# Editing a minibinder against a Trametes Copia-like domain

The binder covers a largely helical surface where aromatic and aliphatic side chains lie between charged residues and loops. That surface belongs to the Retrotransposon Copia-like N-terminal domain-containing protein from Trametes.

Target sequence: MAQSLDFPEMLLWPDYMHLLGHSNWSGWKRRIRLVCETRGLLAHLDGSTPRPMQSAAHAAQVEVWKRNDSWLRFLLAWNIANKVDISVEGIPAADIWHQLLVKYDRI

The 64-residue binder meets it with two helices joined by a loop.

Starting sequence: SLEEALEEIDSQEKEVRQAIAVLKKRKRESGGSGEHPSPRSLKITKEFSKFLKEQRKKLKKAMQ

Here is the predicted structure of the unmutated complex.
């Protein structure tokens, strides 16, 4: 049976699969995007799904957005090696992703 | 639905419990020395756990 990225243990990759830097950026990027696509979160990762306006009319959508953002931050933080110098505290997943794109996607 | 949201939170809490178990295992195997297997992942995991607890409380109140 093929292994699926839907299983919890598949989201906590072995250390050698964690982002190390330029050397494995392309493969790591592809793998993260695949997980996000499977969960319908690719637009969230890219910043294309903005946080809904905080209001009574949108309260449920805001909570869903926040839960998705928290999960995606969890996915990213777990699969990045400690030596990779990025900020994760207090920022949305798309901002973490943007840092990575700036750092690695140009070389 | 509220029930579907609770089921998703339950699934995500399972992921958090598995992550905590991995951290505890790595700490035991490293003997507690120097390099921890990701201070960043520990902090984010704790934040996510707290967030899920708050979400569960909100949903349970909405169901009363």
């Amino acid at each position: 049976m093929a292994q699926s990225l839907d299983f919890p243990e598949m989201l906590l990759w072995p250390d050698y699969m964690h982002l190390l830097g330029h050397s494995n950026w392309s493969g790591w990027k592809r793998r993260i995007r695949l997980v996000c696509e499977t969960r319908g979160l690719l637009a969230h990762l890219d910043g294309s799904t903005p946080r809904p306006m905080q209001s009574a009319a949108h309260a449920a959508q805001v909570e869903v957005w926040k839960r998705n953002d928290s999960w995606l931050r969890f996915l990213l933080a777990w699969n990045i090696a400690n030596k990779v110098d990025i900020s994760v505290e207090g920022i949305p997943a798309a901002d973490i992703w943007h840092q990575l794109l700036v750092k690695y996607d140009r070389i | 639905s509220l029930e579907e949201a609770l089921e998703e939170i339950d699934s995500q809490e399972k992921e958090v419990r598995q992550a905590i178990a991995v951290l505890k295992k790595r700490k035991r195997e490293s003997g507690g020395s120097g390099e921890h297997p990701s201070p960043r992942s520990l902090k984010i995991t704790k934040e996510f756990s707290k967030f899920l607890k708050e979400q569960r409380k909100k949903l349970k109140k909405a169901m009363q």

Every structure and binding outcome here is computed, and nothing has been measured. Each candidate edits the best binder so far, called the reference, which is initially the starting design.

## Arg40→Leu/Ser41→Val/Leu52→Ser

Arg40 hydrogen-bonds to the target's backbone at Ile80, Ala81 and Val84, while Ser41 touches target Trp78 and Leu52 touches target Arg67. What happens when all three change?

Prediction: The candidate is expected to be a far weaker binder, with no reliable pose. Losing arginine's hydrogen bonds may contribute.

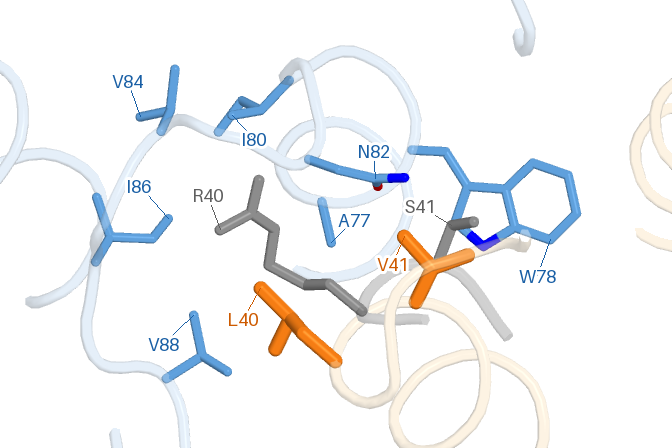
Arg40→Leu/Ser41→Val near target Trp78, Ile80 and Val84, with old side chains gray, new ones orange and target residues blue. In every panel, a dashed line is a polar contact in that particular model; a bond that most other predictions lack is treated as absent in the text.

## Ser41→Met/Lys43→Val/Glu47→Asp

Ser41 rests on target Trp78, and Lys43 and Glu47 form salt bridges with target Glu89 and Arg73. How does this revised second helix fare?

Prediction: It is inferior by the score. Met41 and Asp47 keep their partners, but Val43 touches Glu89 without pairing with its charge, a plausible cost.

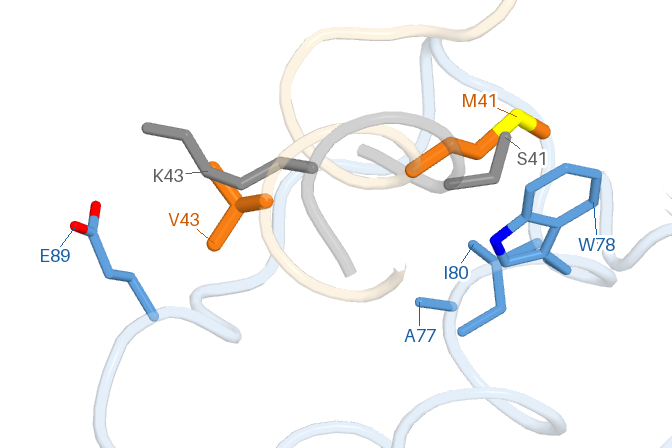
Ser41→Met/Lys43→Val beside target Trp78 and Glu89.

## Ala19→Phe/His36→Phe

Ala19, in the first helix, sits against target Phe74 and Trp78, while loop residue His36 has no steady partner. Do phenylalanines suit these sites?

Prediction: The pair is predicted to diminish binding, and the pose becomes uncertain. Phe19 may crowd the target's rings.

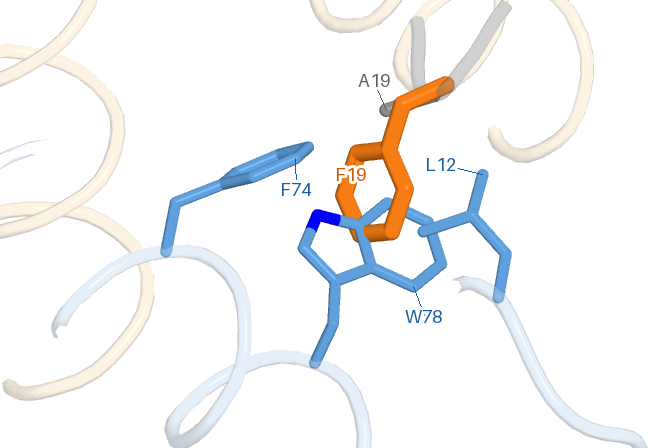
Ala19→Phe, overlaid on the reference pose, near target Phe74 and Trp78.

## Gln18→Ile/Pro37→Asn/Arg40→Tyr

Gln18 touches target Pro8, Pro37 lacks a steady contact, and Arg40 holds the target's loop backbone. What follows from replacing them?

Prediction: This candidate is predicted to bind more weakly. In a shifted pose, Ile18 meets target Leu12 and Asn37 bonds to the backbone of target Trp78. Tyr40 touches target Val88 but drops arginine's hydrogen bonds, a likely penalty.

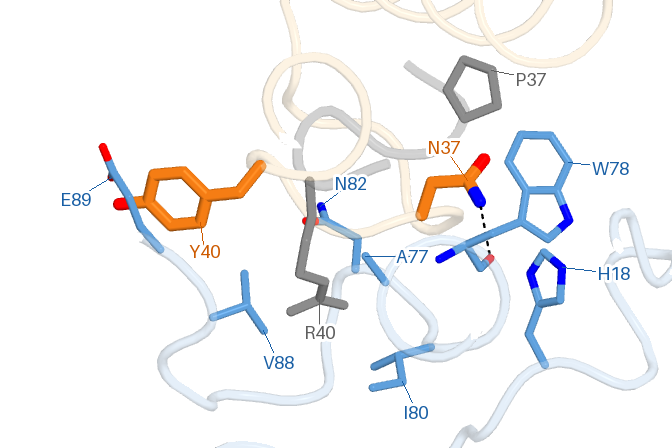
Pro37→Asn/Arg40→Tyr near target Trp78, Ile80 and Val88.

## Pro37→Tyr/Ile44→Tyr/Thr45→Trp

Unlike the unpartnered Pro37, Ile44 nestles among target Arg73, Phe74, Ala77 and Val88. Thr45 touches target Phe74 and hydrogen-bonds to Trp78. What do three aromatics do here?

Prediction: They are predicted to diminish binding sharply, leaving no dependable pose. Positions 44 and 45 probably lack room for large rings.

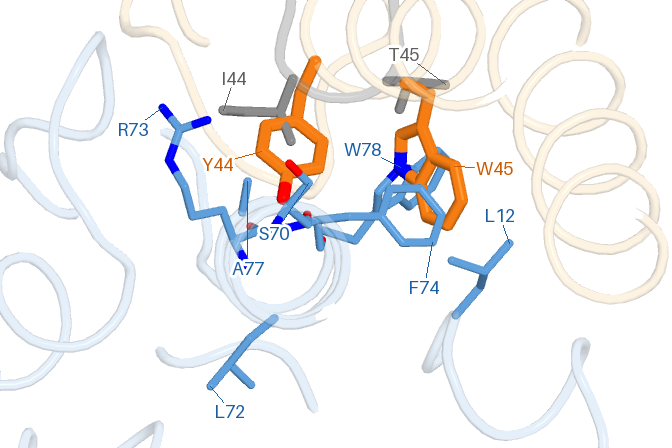
Ile44→Tyr/Thr45→Trp, overlaid on the reference pose, against target Arg73, Phe74 and Trp78.

## Gln12→Val/Ser41→Met

Gln12 lies against target Arg67 and Trp71, and Ser41 against target Trp78. Does more hydrophobic character help?

Prediction: A weaker binder is expected. Met41 retains Trp78, while Val12 keeps only Trp71, perhaps being too short to reach Arg67.

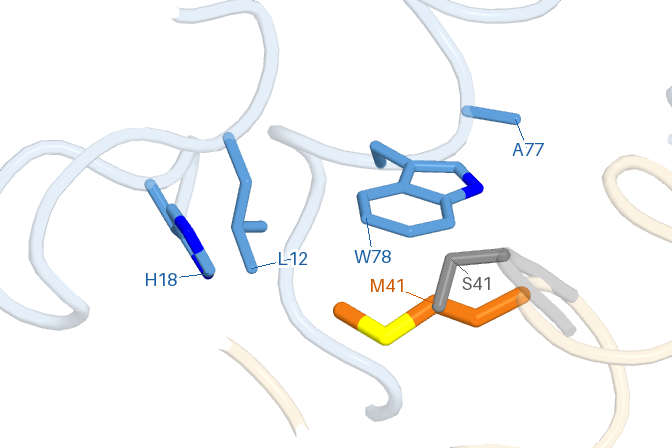
Ser41→Met beside target Ala77 and Trp78.

## Gln18→Phe/Ala19→Phe/Ser41→Trp

Gln18 meets target Pro8, Ala19 meets target Phe74 and Trp78, and Ser41 shares that tryptophan. How do rings fare in their place?

Prediction: The result is far inferior by the score and cannot be placed reliably. Crowding around target Trp78 is one possible cause.

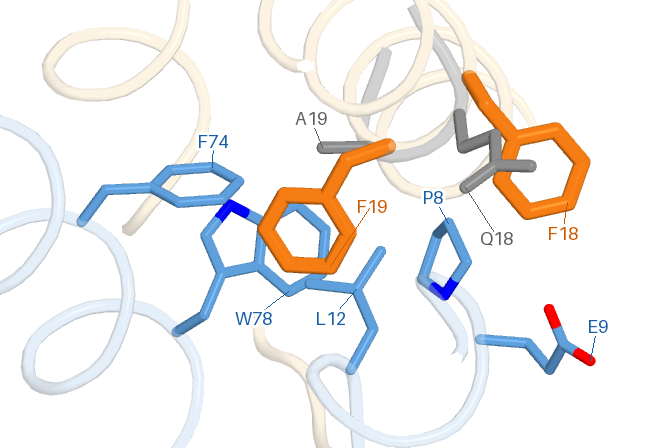
Gln18→Phe/Ala19→Phe, overlaid on the reference pose, near target Pro8, Phe74 and Trp78.

## Phe48→His/Phe51→Ile

On the second helix, Phe48 covers target Ser70, Trp71 and Phe74, and Phe51 covers target Lys66, Arg67 and Ser70. What if both shrink?

Prediction: The edits are predicted to boost binding greatly, and both enter the reference. His48 keeps the old contacts and adds a hydrogen bond to target Ser70, while Ile51 only grazes its neighbors. This partly polar patch may prefer a polar ring and less bulk, though neither edit is tested alone.

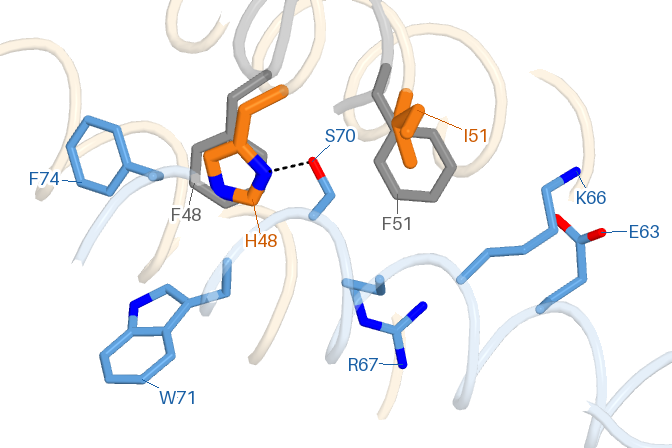
Phe48→His/Phe51→Ile against target Arg67, Ser70, Trp71 and Phe74.

## Leu52→Ile/Lys58→Arg

Leu52 leans on target Arg67, and Lys58 pairs with target Glu63. Do conservative swaps matter?

Prediction: The candidate is predicted to bind more weakly. Arg58 preserves the salt bridge, but Ile52 loses steady contact, suggesting that leucine's shape fits better.

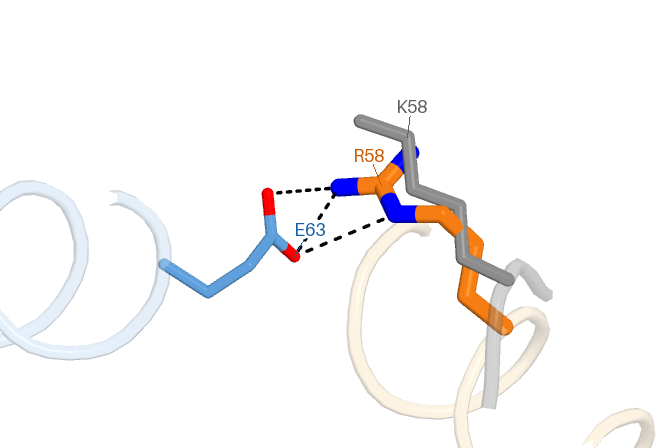
Lys58→Arg beside target Glu63.

## Glu15→Leu/Arg26→Trp

Glu15 touches target Phe7 and Leu11, pairs with Arg39 and hydrogen-bonds to Trp71. Arg26 bonds to the backbone of target Leu12. What does removing both charges do?

Prediction: The score is essentially unchanged, so the reference stays. Leu15 settles against target Leu11, Leu12 and Phe74, while Trp26 finds no lasting partner. New packing may offset the lost polar bonds.

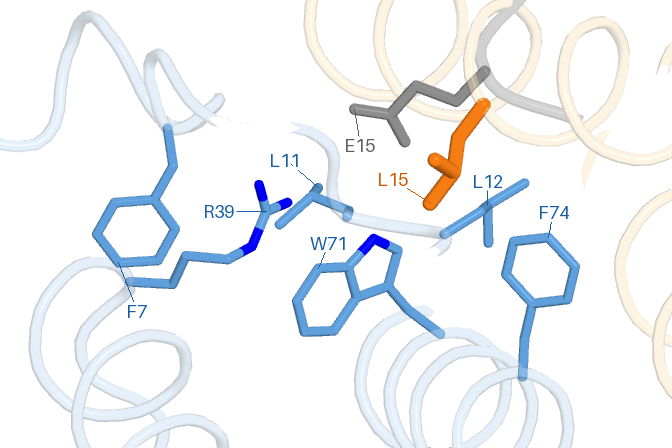
Glu15→Leu among target Leu11, Leu12, Arg39 and Phe74.

## Gly34→Asp/His36→Gly/Thr45→Val

Loop residues Gly34 and His36 skim target Asp15 and Asn82. Thr45 touches target Phe74 and hydrogen-bonds to Trp78. How sensitive are these positions?

Prediction: Expected binding is about level, and the edits are set aside. Asp34 and Gly36 make little or no contact. Val45 touches both rings, suggesting that threonine's hydrogen bond is dispensable.

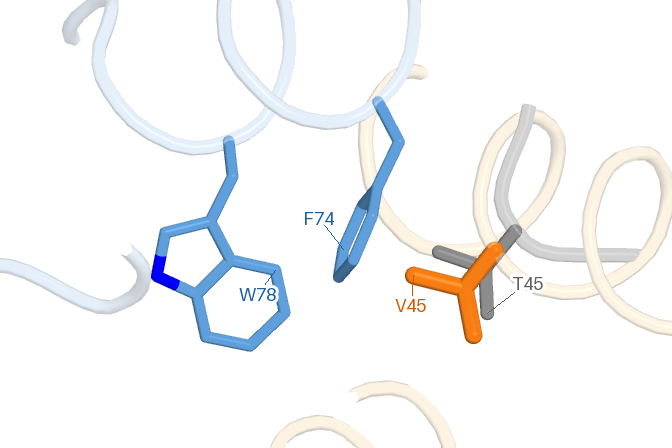
Thr45→Val against target Phe74 and Trp78.

## Glu8→Arg/Glu15→Arg

Glu8 brushes target Arg67, while Glu15 bonds with target Arg39 and Trp71. What does reversing both charges do?

Prediction: It is predicted to diminish binding. Arg8 has no steady contact. Arg15 gains a salt bridge to target Asp6 but sits near target Arg39, which probably repels it.

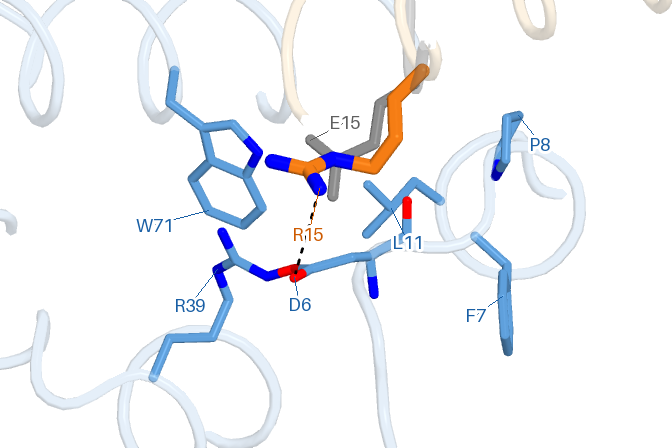
Glu15→Arg near target Asp6, Pro8 and Arg39.

## Glu15→Lys/Glu47→Asp

Glu15 and Glu47 pair with target Arg39 and Arg73. Can a lysine and a shorter acid serve instead?

Prediction: This version is inferior by the score. Lys15 touches target Glu9 and Leu11, and Asp47 scarcely reaches Arg73. Losing both salt bridges is a likely reason.

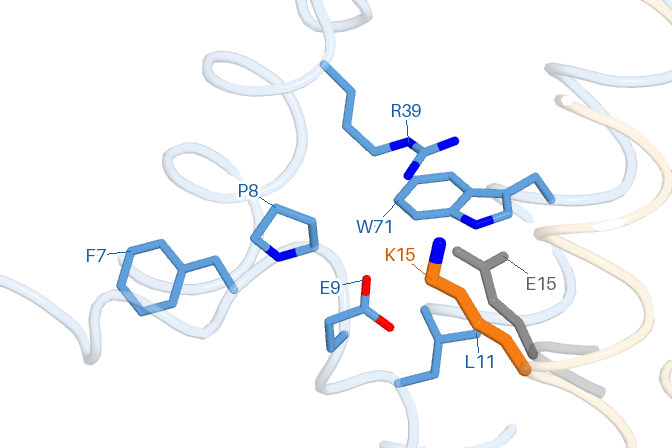
Glu15→Lys near target Glu9, Leu11 and Arg39.

## Glu8→Tyr/Ala19→Leu

Glu8 lightly meets target Arg67, and Ala19 now rests on target Leu12. What do larger side chains bring?

Prediction: The candidate is expected to be a weaker binder. Tyr8 lies against Arg67, and Leu19 reaches target Leu12, Phe74 and Trp78. These gains do not explain the decline, though contacts lost by binder Gln12, Ser38 and Ser41 might.

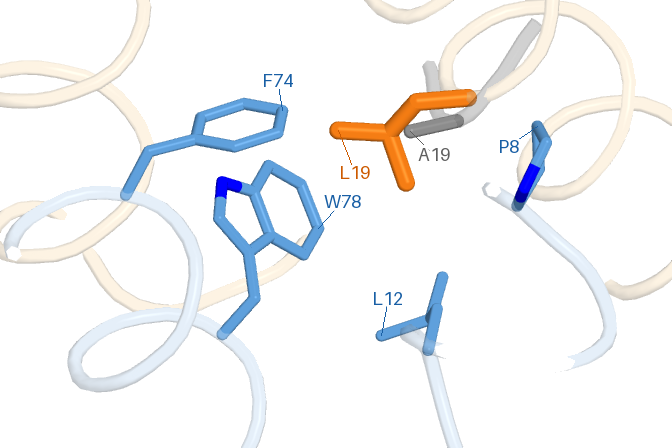
Ala19→Leu among target Leu12, Phe74 and Trp78.

## Glu8→Gln/Gln12→Asn/Arg26→Tyr

Glu8 grazes target Arg67, Gln12 lies on target Arg67 and Trp71, and Arg26 bonds to the backbone of target Leu12. How does this first-helix trio fare?

Prediction: It roughly ties by the score, leaving the reference in place. Gln8 and Asn12 make only faint contacts and Tyr26 has no steady one, so the original interactions may contribute little.

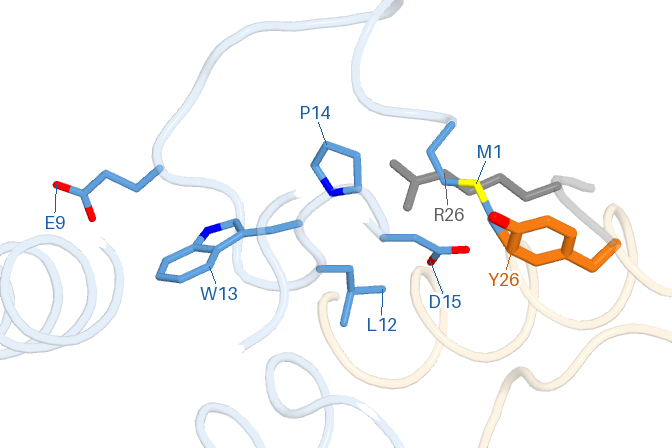
Arg26→Tyr near target Leu12 and Asp15.

## Glu8→Gln/Glu15→Leu/Ser41→Gln

Glu8 skims target Arg67, and Glu15 bonds with target Arg39 and Trp71. Ser41 touches target Trp78 and bonds to the backbone of Ala77. What do three neutral replacements do?

Prediction: The candidate is predicted to bind more tightly and becomes the reference. Gln8 hydrogen-bonds to target Arg67, Leu15 lies against target Leu11, Leu12 and Phe74, and Gln41 bonds to the backbone of target Trp78. The first two edits each appear in an earlier tie, so the gain may come from Gln41 or from the combination.

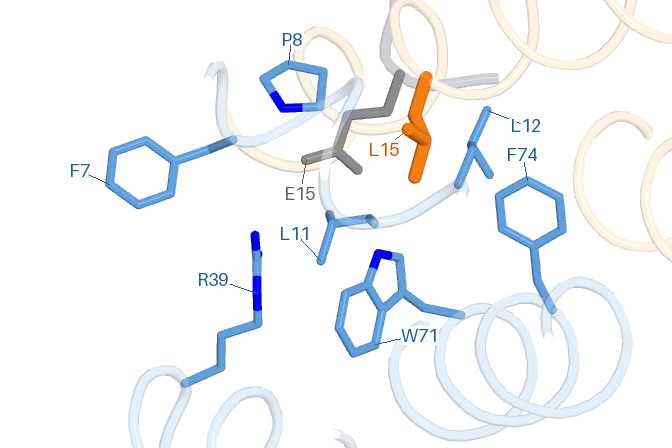
Glu15→Leu beside target Leu11, Leu12, Trp71 and Phe74.

## Ala19→Gln/Glu47→Tyr/Gln55→Met

Ala19 touches target Phe74 and Trp78, Glu47 pairs with target Arg73, and Gln55 hydrogen-bonds to target Glu63 and Arg67. What comes of changing them together?

Prediction: A much weaker binder is expected, and no trustworthy pose emerges. Crowding at position 19 and lost polar bonds could both contribute.

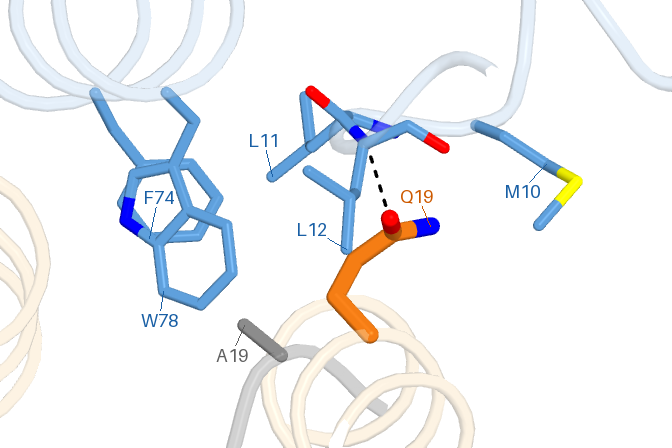
Ala19→Gln near target Leu12, Phe74 and Trp78.

## What this target wants

The best design carries Glu8→Gln/Glu15→Leu/Ser41→Gln/Phe48→His/Phe51→Ile. It is far superior to the start by the score, with a confidently modelled interface.

Final sequence: SLEEALEQIDSQEKLVRQAIAVLKKRKRESGGSGEHPSPRQLKITKEHSKILKEQRKKLKKAMQ

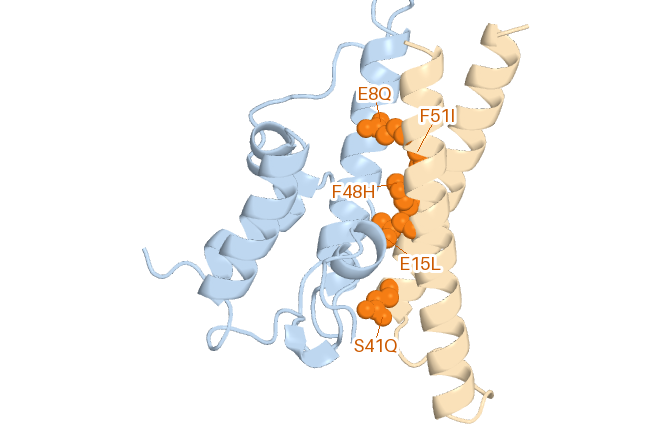
The final complex, with the target pale blue, the binder pale orange and side chains that differ from the start as orange spheres.

At the center, the predictions favor modest side chains against target Phe74 and Trp78: binder Leu15, Ala19, Ile44 and threonine or valine at 45. Beside target Ser70, they favor the polar ring of binder His48 together with Ile51.

Around that core, they favor hydrogen bonds from binder Arg40 and Gln41 to the target's backbone, and from binder Gln8 and Gln55 to target Arg67, with binder Leu52 alongside. They also favor keeping binder Lys43, Glu47 and Lys58 opposite target Glu89, Arg73 and Glu63.

The predictions disfavor candidates that enlarge Ala19, put large rings at 44 and 45, replace Arg40 or place a positive charge at 15. Because every candidate combines edits, each single-position preference remains an inference.